# A nanobody against a Pseudomonas veronii glyoxalase superfamily protein

The binder covers a patch of the target made of a strand, a loop and a helix. The loop and the near end of the helix carry acidic side chains, while the far end carries arginines.

Target sequence: MTTIETLKSQAKRLRTHLSANNIPLSHSQTLEAVAVMHGHRDWNTVSAMSKVAALQQEREPLMVYVTPDTSADELRGDVENLLRRAPMVIRFRLDTRITFEQARFARSVATEVEHVGVKVEFDSPL

Starting nanobody: EVQLVESGGGVVQPGGSLRLSCVASRIDISYYQMAWYRQTPGNQRDWLATIGVEGYTSYADSVKGRFTVSRDNAKNTVYLQMNSLRPEDTALYYCRDKRHGYWGQGTLVTVSS

Modelled complex:
């Protein structure tokens, strides 16, 4: 999905072009035009959707993803990064294709996380 | 469709530096953890670095202190600054969106005399 920053950039370029051709639009009119071009009702809708997405990400448990491609070092690095955020909960999502050994390792890391006082939840895929 | 496009690869001498870019489209990377990997022929992809939403970073031991991951959310771009390059850093470099698992197409880095 196109980012709100990308849409703002498009609006800036559009306004510059129109002004150069003596078609003056305000900043807000140009944002509205860009929103409509991307299939949204108006710019307030684009802004609201961006804020909802940001609030959802801020409110979701912090996520650790374990896939067949995830190495042990990567997993520990991901957990370290999340712990620096001083979370109350970390959620592990284990891909159904991971090996038994990957799952066992992920659970051992989760136990270490719980020992430092952070709640761990496992996200079951299906 | 979501695309991740790596660029900035090339040929460089040992001890040199390169800066890789990963530009995303149809996904707003400001909400997601992003990571860099590399791959040599016949081997699995090796994880190099991750940058979180709030800018915290982690690195594989092999690149810690030499590589720096950063992000510019306004440009929807992730960077990998690679310093003190060694011949063993020769590889195809990929970025990835860690939430959805999208891969880029890769950019080739060759470190040789």
């Amino acid at each position: 999905m196109t980012t709100i920053e990308t849409l703002k950039s498009q609006a800036k370029r559009l306004r510059t072009h129109l002004s150069a051709n003596n078609i003056p639009l305000s900043h807000s009119q140009t944002l509205e035009a860009v929103a409509v071009m991307h299939g949204h009702r108006d710019w307030n809708t684009v802004s609201a959707m961006s804020k909802v997405a940001a609030l959802q990400q801020e409110r979701e448990p912090l996520m650790v993803y374990v896939t067949p491609d995830t190495s042990a070092d990567e997993l520990r690095g991901d957990v370290e990064n999340l712990l620096r955020r001083a979370p109350m909960v970390i959620r592990f999502r284990l891909d159904t294709r991971i090996t038994f050994e990957q799952a066992r390792f992920a659970r051992s890391v989760a136990t270490e996380v719980e020992h430092v006082g952070v709640k761990v939840e496992f996200d079951s895929p299906l | 469709e979501v695309q991740l496009v790596e660029s900035g690869g090339g040929v460089v001498q040992p001890g040199g530096s390169l800066r890789l870019s990963c530009v995303a489209s149809r996904i707003d990377i400001s909400y997601y953890q992003m990571a860099w990997y590399r791959q040599t022929p016949g081997n699995q992809r090796d994880w190099l670095a991750t940058i979180g939403v709030e800018g915290y970073t982690s690195y594989a031991d092999s690149v810690k202190g030499r590589f720096t991951v950063s992000r510019d959310n306004a440009k929807n771009t992730v960077y990998l600054q690679m310093n003190s390059l060694r011949p063993e850093d020769t590889a195809l470099y990929y970025c990835r969106d860690k939430r959805h698992g999208y891969w880029g197409q890769g950019t080739l880095v060759t470190v040789s005399s």

All structures and outcomes here are model predictions, and experiments might show something different. Numbering is sequential along each chain, with no antibody scheme applied. Each round changes the best design so far, called the reference, and is compared with it. Residues belong to the binder unless marked as the target's.

## CDR1 and CDR3 beside the strand and loop

Q: What does Y31F+T57I do to predicted affinity for the target?

A: It lowers it. In the starting design, Tyr31 in CDR1 rests against target Gln57, and Thr57 in CDR2 hydrogen bonds through its backbone to target Arg84. Both changes remove a hydroxyl, but the variant cannot be placed reliably, so its contacts offer no explanation.

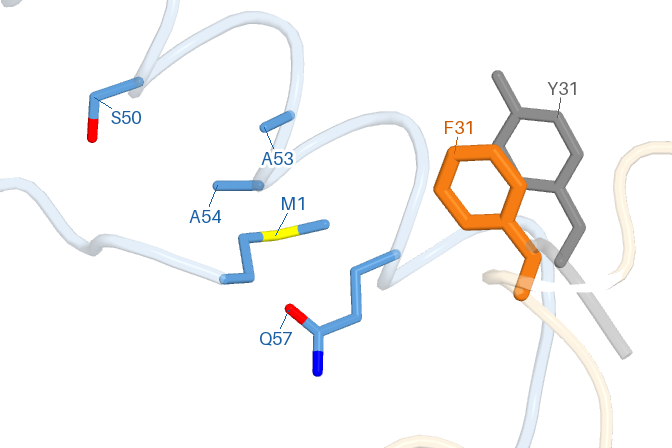
Y31F near target Ala54 and Gln57, with the old side chain gray, the new one orange and target residues blue. Only one of the repeated predictions is pictured each time, with dashes for its possible hydrogen bonds; the discussion ignores those that don't recur across predictions.

Q: Would ordering Y31L+R99E give a better predicted binder?

A: No, a worse one. Arg99 in CDR3 lies against target Tyr65 and hydrogen bonds to it, close to the like charge of target Arg93. Glutamate might seem a natural way to relieve that repulsion, yet with leucine replacing the Tyr31 ring, no dependable pose emerges.

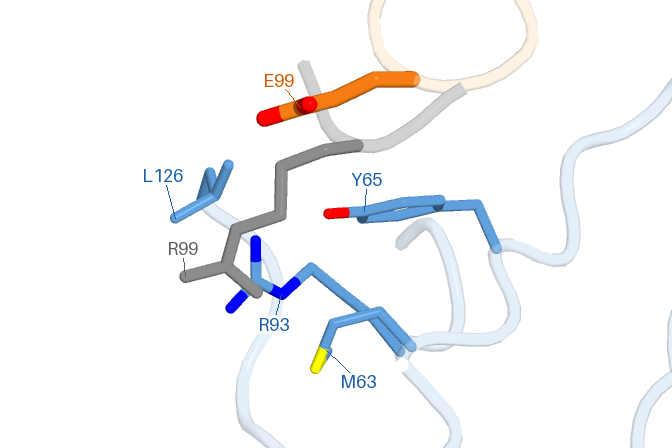
R99E near target Met63, Tyr65 and Arg93.

Q: Does modelled binding rise after I27L+R96S?

A: Yes, it rises greatly, and this design becomes the reference. Position 27 in CDR1 has no lasting target contact with either side chain. Serine at 96 in CDR3 gives up a salt bridge to target Asp69, and the binder shifts.

Gln33 gains hydrogen bonds to target Asn81 and the backbone of target Asp78, and Lys98 settles against target Tyr65. In CDR2, Tyr56, Thr57 and Ser58 lose contact with target Arg85, Arg84 and Gly77, respectively. The smaller serine may allow a better fit, although neither change is tested alone.

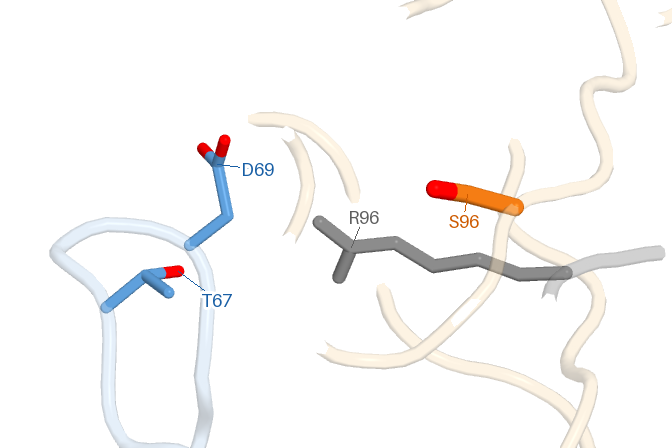
R96S near target Thr67 and Asp69.

## CDR2 along the helix

Q: What happens to predicted affinity with S58T+R99K?

A: It drops sharply. Ser58 only grazes target Gly77 and Asn81, whereas threonine sits against that glycine. Lys99 keeps the arginine's contact with target Tyr65, but Tyr56 stops leaning on target Asn81. These small differences do not readily explain so large a loss.

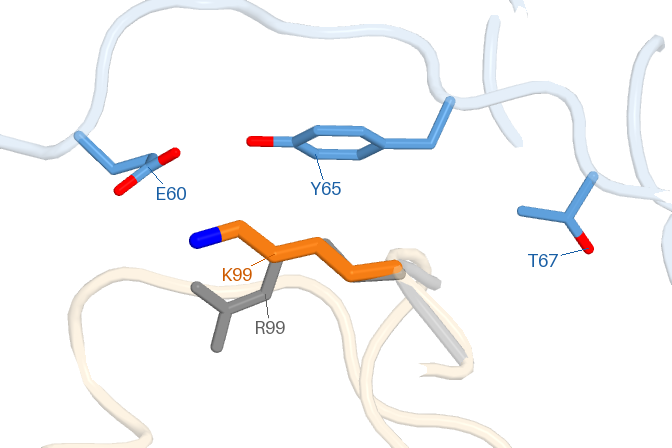
R99K near target Glu60, Tyr65 and Thr67.

Q: Is D28N+T50N expected to give a better binder?

A: No, a much worse one. Position 28 stays clear of the target. Thr50 brushes target Asp78 and Asn81, and asparagine makes a hydrogen bond to that aspartate. Trp47, Tyr56 and Thr57 gain helix contacts, while Gln33 loses target Asp78 and Tyr56 loses its packing with target Asn81. Here a new hydrogen bond comes with a poorer design overall.

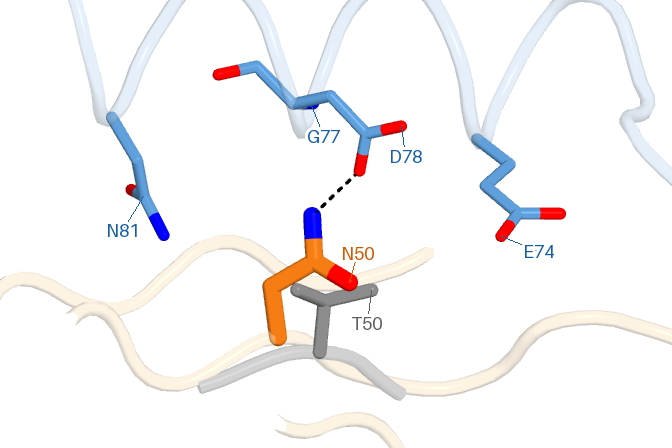
T50N near target Glu74, Gly77, Asp78 and Asn81.

Q: Does computed binding rise after Y31F+T50V?

A: No, it falls steeply. Tyr31 has no regular partner in this reference, while Phe31 reaches target Ala54. Val50 skims the helix as threonine does, but lacks a hydroxyl to suit those polar neighbors. The binder moves, and Gln33 loses its bonds to target Asp78 and Asn81.

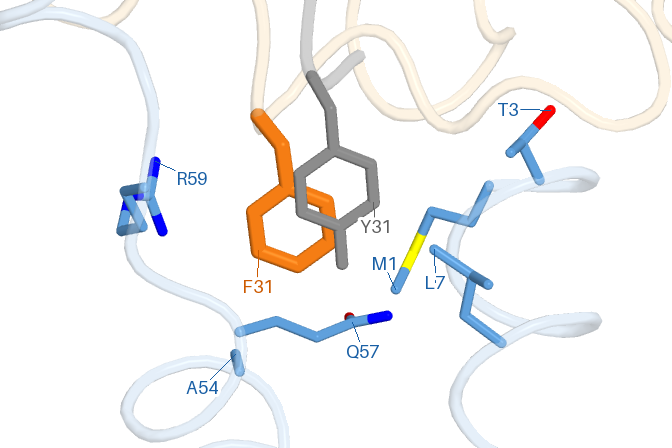
Y31F near target Ala54, Gln57 and Arg59.

Q: What does Y56R+R99G do to predicted affinity?

A: It lowers it greatly. Tyr56 lies against target Asn81 and Arg84, with a backbone hydrogen bond to the asparagine. Arginine here would bring positive charge to an already basic area, while Gly99 has no side chain to lay on target Tyr65. Either could matter, but the variant has no trustworthy pose.

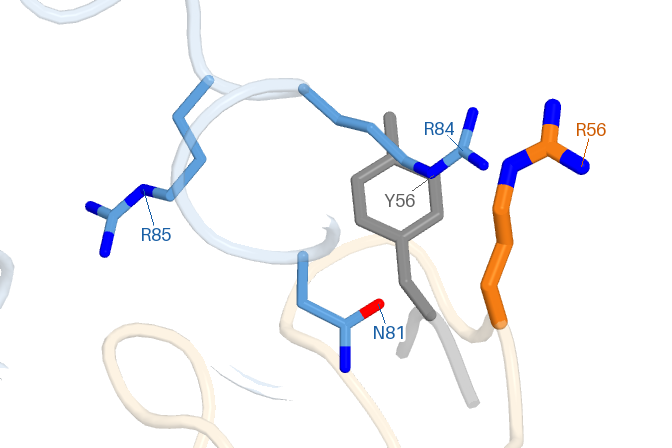
Y56R near target Asn81, Arg84 and Arg85.

## Tyr31 and the contacts of CDR2 and CDR3

Q: Would ordering Y31F+R99E give a better predicted binder?

A: No, a far worse one. Phenylalanine keeps the ring at 31, while glutamate replaces the arginine lying on target Tyr65. The binder's placement is uncertain. An extra negative charge may suit this largely acidic patch poorly.

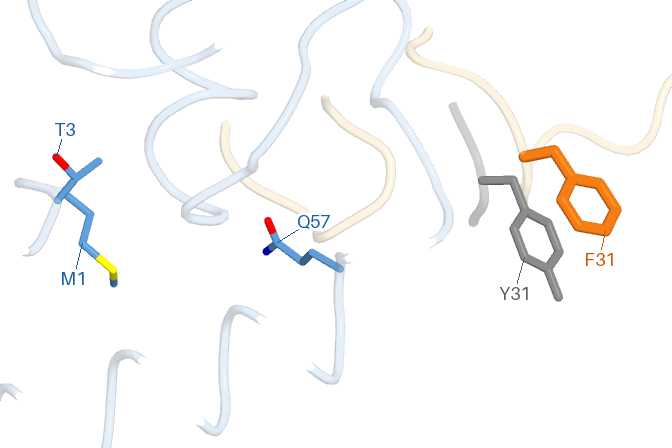
Y31F near target Met1, Thr3 and Gln57.

Q: Does modelled binding rise after Y31L+H100G?

A: No, it falls a long way. Leu31, like the tyrosine, finds no stable partner. His100 in CDR3 hydrogen bonds to target Thr67 and nestles against it and target Asp69, whereas glycine only grazes target Thr67 and Arg97. Lys98 also trades packing with target Tyr65 for target Glu74. Losing the histidine's fit to the loop is a plausible cause.

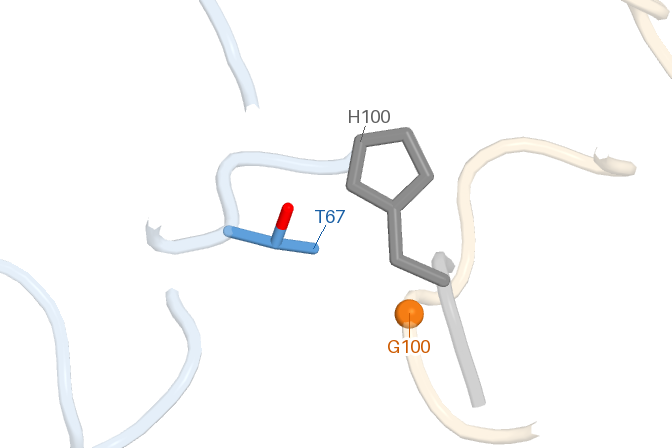
H100G near target Thr67, with the old binder laid onto the new pose.

Q: How does Y31W+Y56I affect predicted affinity?

A: It lowers it substantially. The larger Trp31 reaches target Arg59. Ile56 still touches target Asn81 and Arg84 but lacks the backbone hydrogen bond made with tyrosine there. Ser58 gains a bond to target Asn81, while Gln33 loses its bonds to the helix. A branched side chain may follow this surface less well than a flat ring.

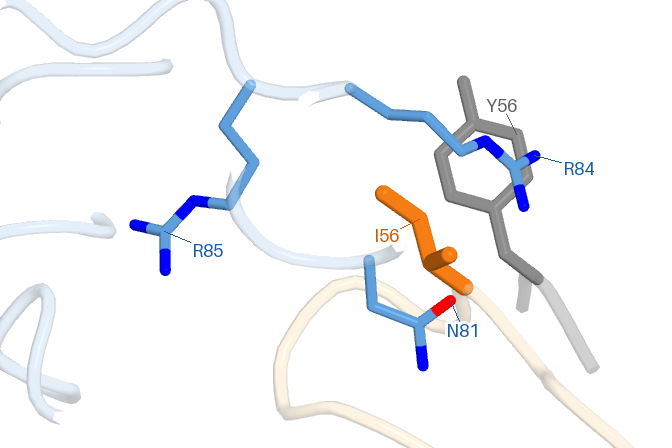
Y56I near target Asn81, Arg84 and Arg85.

Q: Is E54D+H100Y expected to make a better binder?

A: No, a much worse one. Glu54 in CDR2 lies along target Arg85 and forms a salt bridge with it. Aspartate keeps the charge with less reach, and tyrosine is bulkier than the histidine beside target Thr67. With no reliable pose, both remain only possible causes.

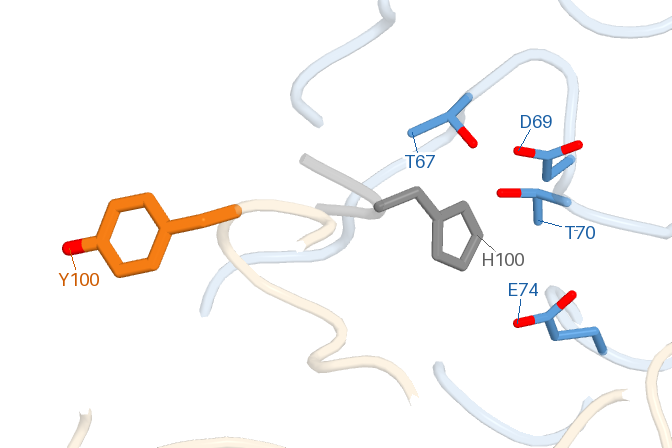
H100Y near target Thr67, Asp69, Thr70 and Glu74, with the variant laid onto the reference pose.

Q: Does computed binding rise after K98S+H100R?

A: No, it falls heavily. Lys98 forms salt bridges with target Glu74 and Asp78 and rests against target Tyr65. Serine has neither the charge nor the length for this, and arginine at 100 replaces the ring that fits the target loop. No convincing pose appears, so the added positive charge does not seem to compensate.

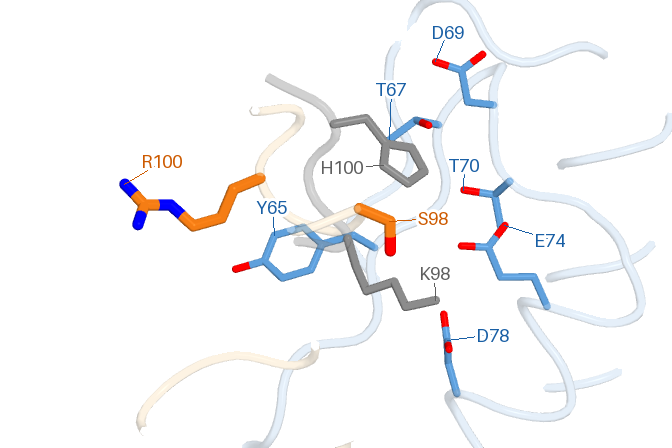
K98S+H100R near target Tyr65, Thr67, Asp69, Glu74 and Asp78, with the variant laid onto the reference pose.

Q: What does Y31L+R99D do to predicted affinity?

A: It lowers it severely. Leucine removes the CDR1 ring, and the short, acidic aspartate replaces the long side chain lying on target Tyr65. As in the rounds with glutamate at 99, the binder cannot be placed with confidence.

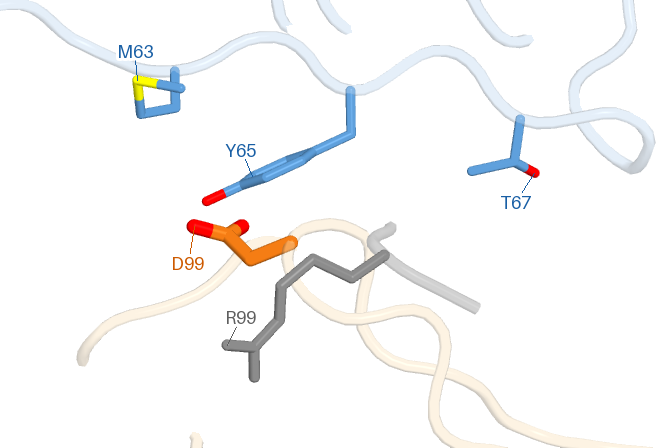
R99D near target Met63, Tyr65 and Thr67, with the variant laid onto the reference pose.

Q: Would ordering D28K+R99K give a better predicted binder?

A: No, a far worse one. Position 28 remains away from the target, and Lys99 still meets target Tyr65, but the binder shifts. Tyr31 reaches target Arg59, Thr50 bonds to target Asp78, and Gln33 swaps its helix bonds for the backbone of target Met63. Lys98 stops packing against target Asp78. Arginine's flat tip may offer something beyond charge, though position 99 never changes alone.

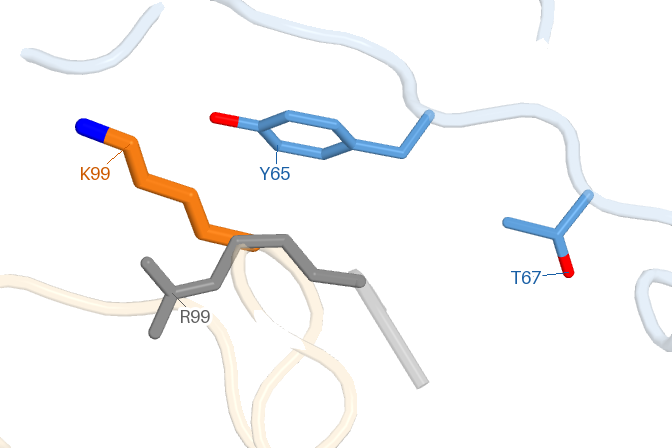
R99K near target Tyr65 and Thr67.

## The CDR1 rim and neighboring loops

Q: Does modelled binding rise after Y31V+S58H?

A: No, it falls. Val31 gains no contact. His58 sits against target Gly77, which serine only brushes, and Gln33 loses its bonds to target Asp78 and Asn81. Since threonine at 58 also comes with a loss, there may be little to gain from filling this space.

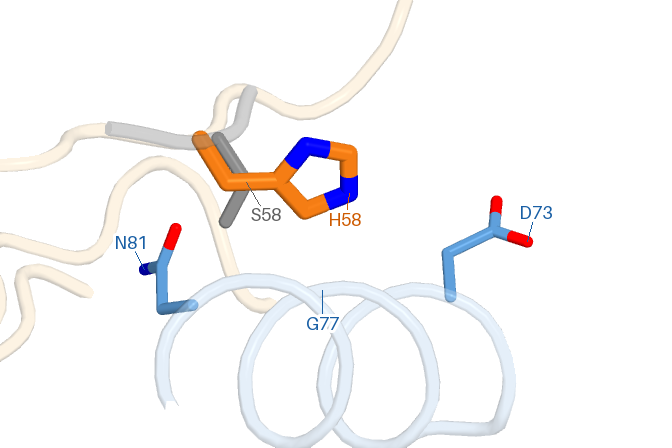
S58H near target Asp73, Gly77 and Asn81.

Q: What happens to predicted affinity with S30Y+H100R?

A: It drops greatly. Ser30 has no steady partner, whereas Tyr30 lies against target Arg59 and bonds to it through the backbone. Arg100 leaves the histidine's place by target Thr67 and Asp69 for a salt bridge with target Glu60. The shifted binder adds contacts from Tyr31 and Val53, but Gln33 loses the helix and Lys98 loses target Tyr65. The new contacts apparently fail to replace the old.

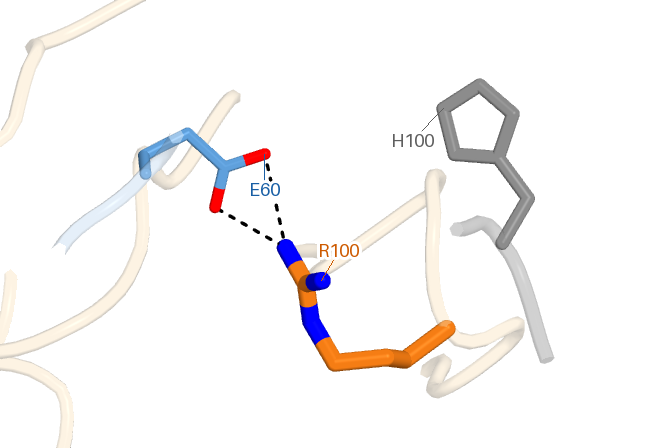
H100R near target Glu60, with the old binder laid onto the new pose.

Q: Is S30V+G52E expected to give a better binder?

A: Yes, a better one, and it becomes the reference. Val30, like serine, has no lasting target contact. Gly52 in CDR2 only skims target Asn81, while glutamate lies against it and forms a salt bridge with target Arg85. Tyr56 regains target Arg85, and the Thr57 backbone regains target Arg84.

Gln33 exchanges its helix bonds for the backbone of target Met63, so those bonds seem dispensable. Charge pairing at 52 is the likeliest source of the gain, although Val30 may contribute.

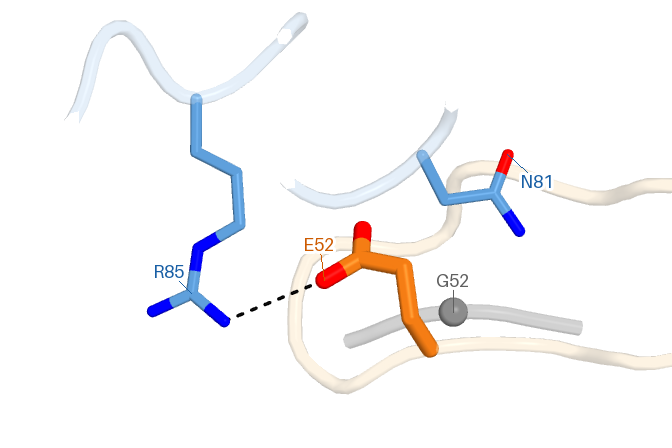
G52E near target Asn81 and Arg85.

## What this target wants

The best design carries I27L+S30V+G52E+R96S. It has a confidently modelled interface and is predicted to bind far better than the start.

Final nanobody: EVQLVESGGGVVQPGGSLRLSCVASRLDIVYYQMAWYRQTPGNQRDWLATIEVEGYTSYADSVKGRFTVSRDNAKNTVYLQMNSLRPEDTALYYCSDKRHGYWGQGTLVTVSS

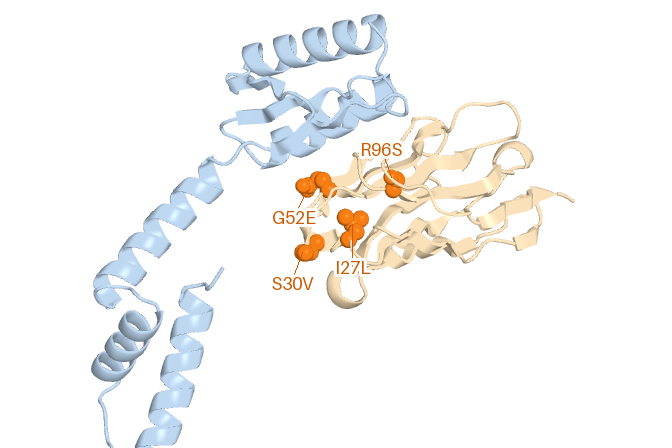
The final complex, with the target pale blue, the binder pale orange and the side chains that differ from the start as orange spheres.

The predictions favor matching charge along the helix: glutamates at 52 and 54 for target Arg85, and lysine at 98 for target Glu74 and Asp78. They favor the Tyr56 ring over target Asn81, Arg84 and Arg85, with a small Ser58 beside target Gly77.

On the strand and loop, they favor Arg99 against target Tyr65, His100 at target Thr67, and the small Ser96 that arrives with Leu27. Gln33 bonds to the strand's backbone. Framework residues Tyr37, Trp47 and Trp103, never varied, cover target Glu74, Asp73 and Asp69.

The predictions discourage replacing Tyr31, Thr50, Tyr56, Arg99 or His100, and adding bulk to CDR1 to reach target Arg59. Every such design fares worse, though the changes always come in pairs, which leaves each position's share uncertain.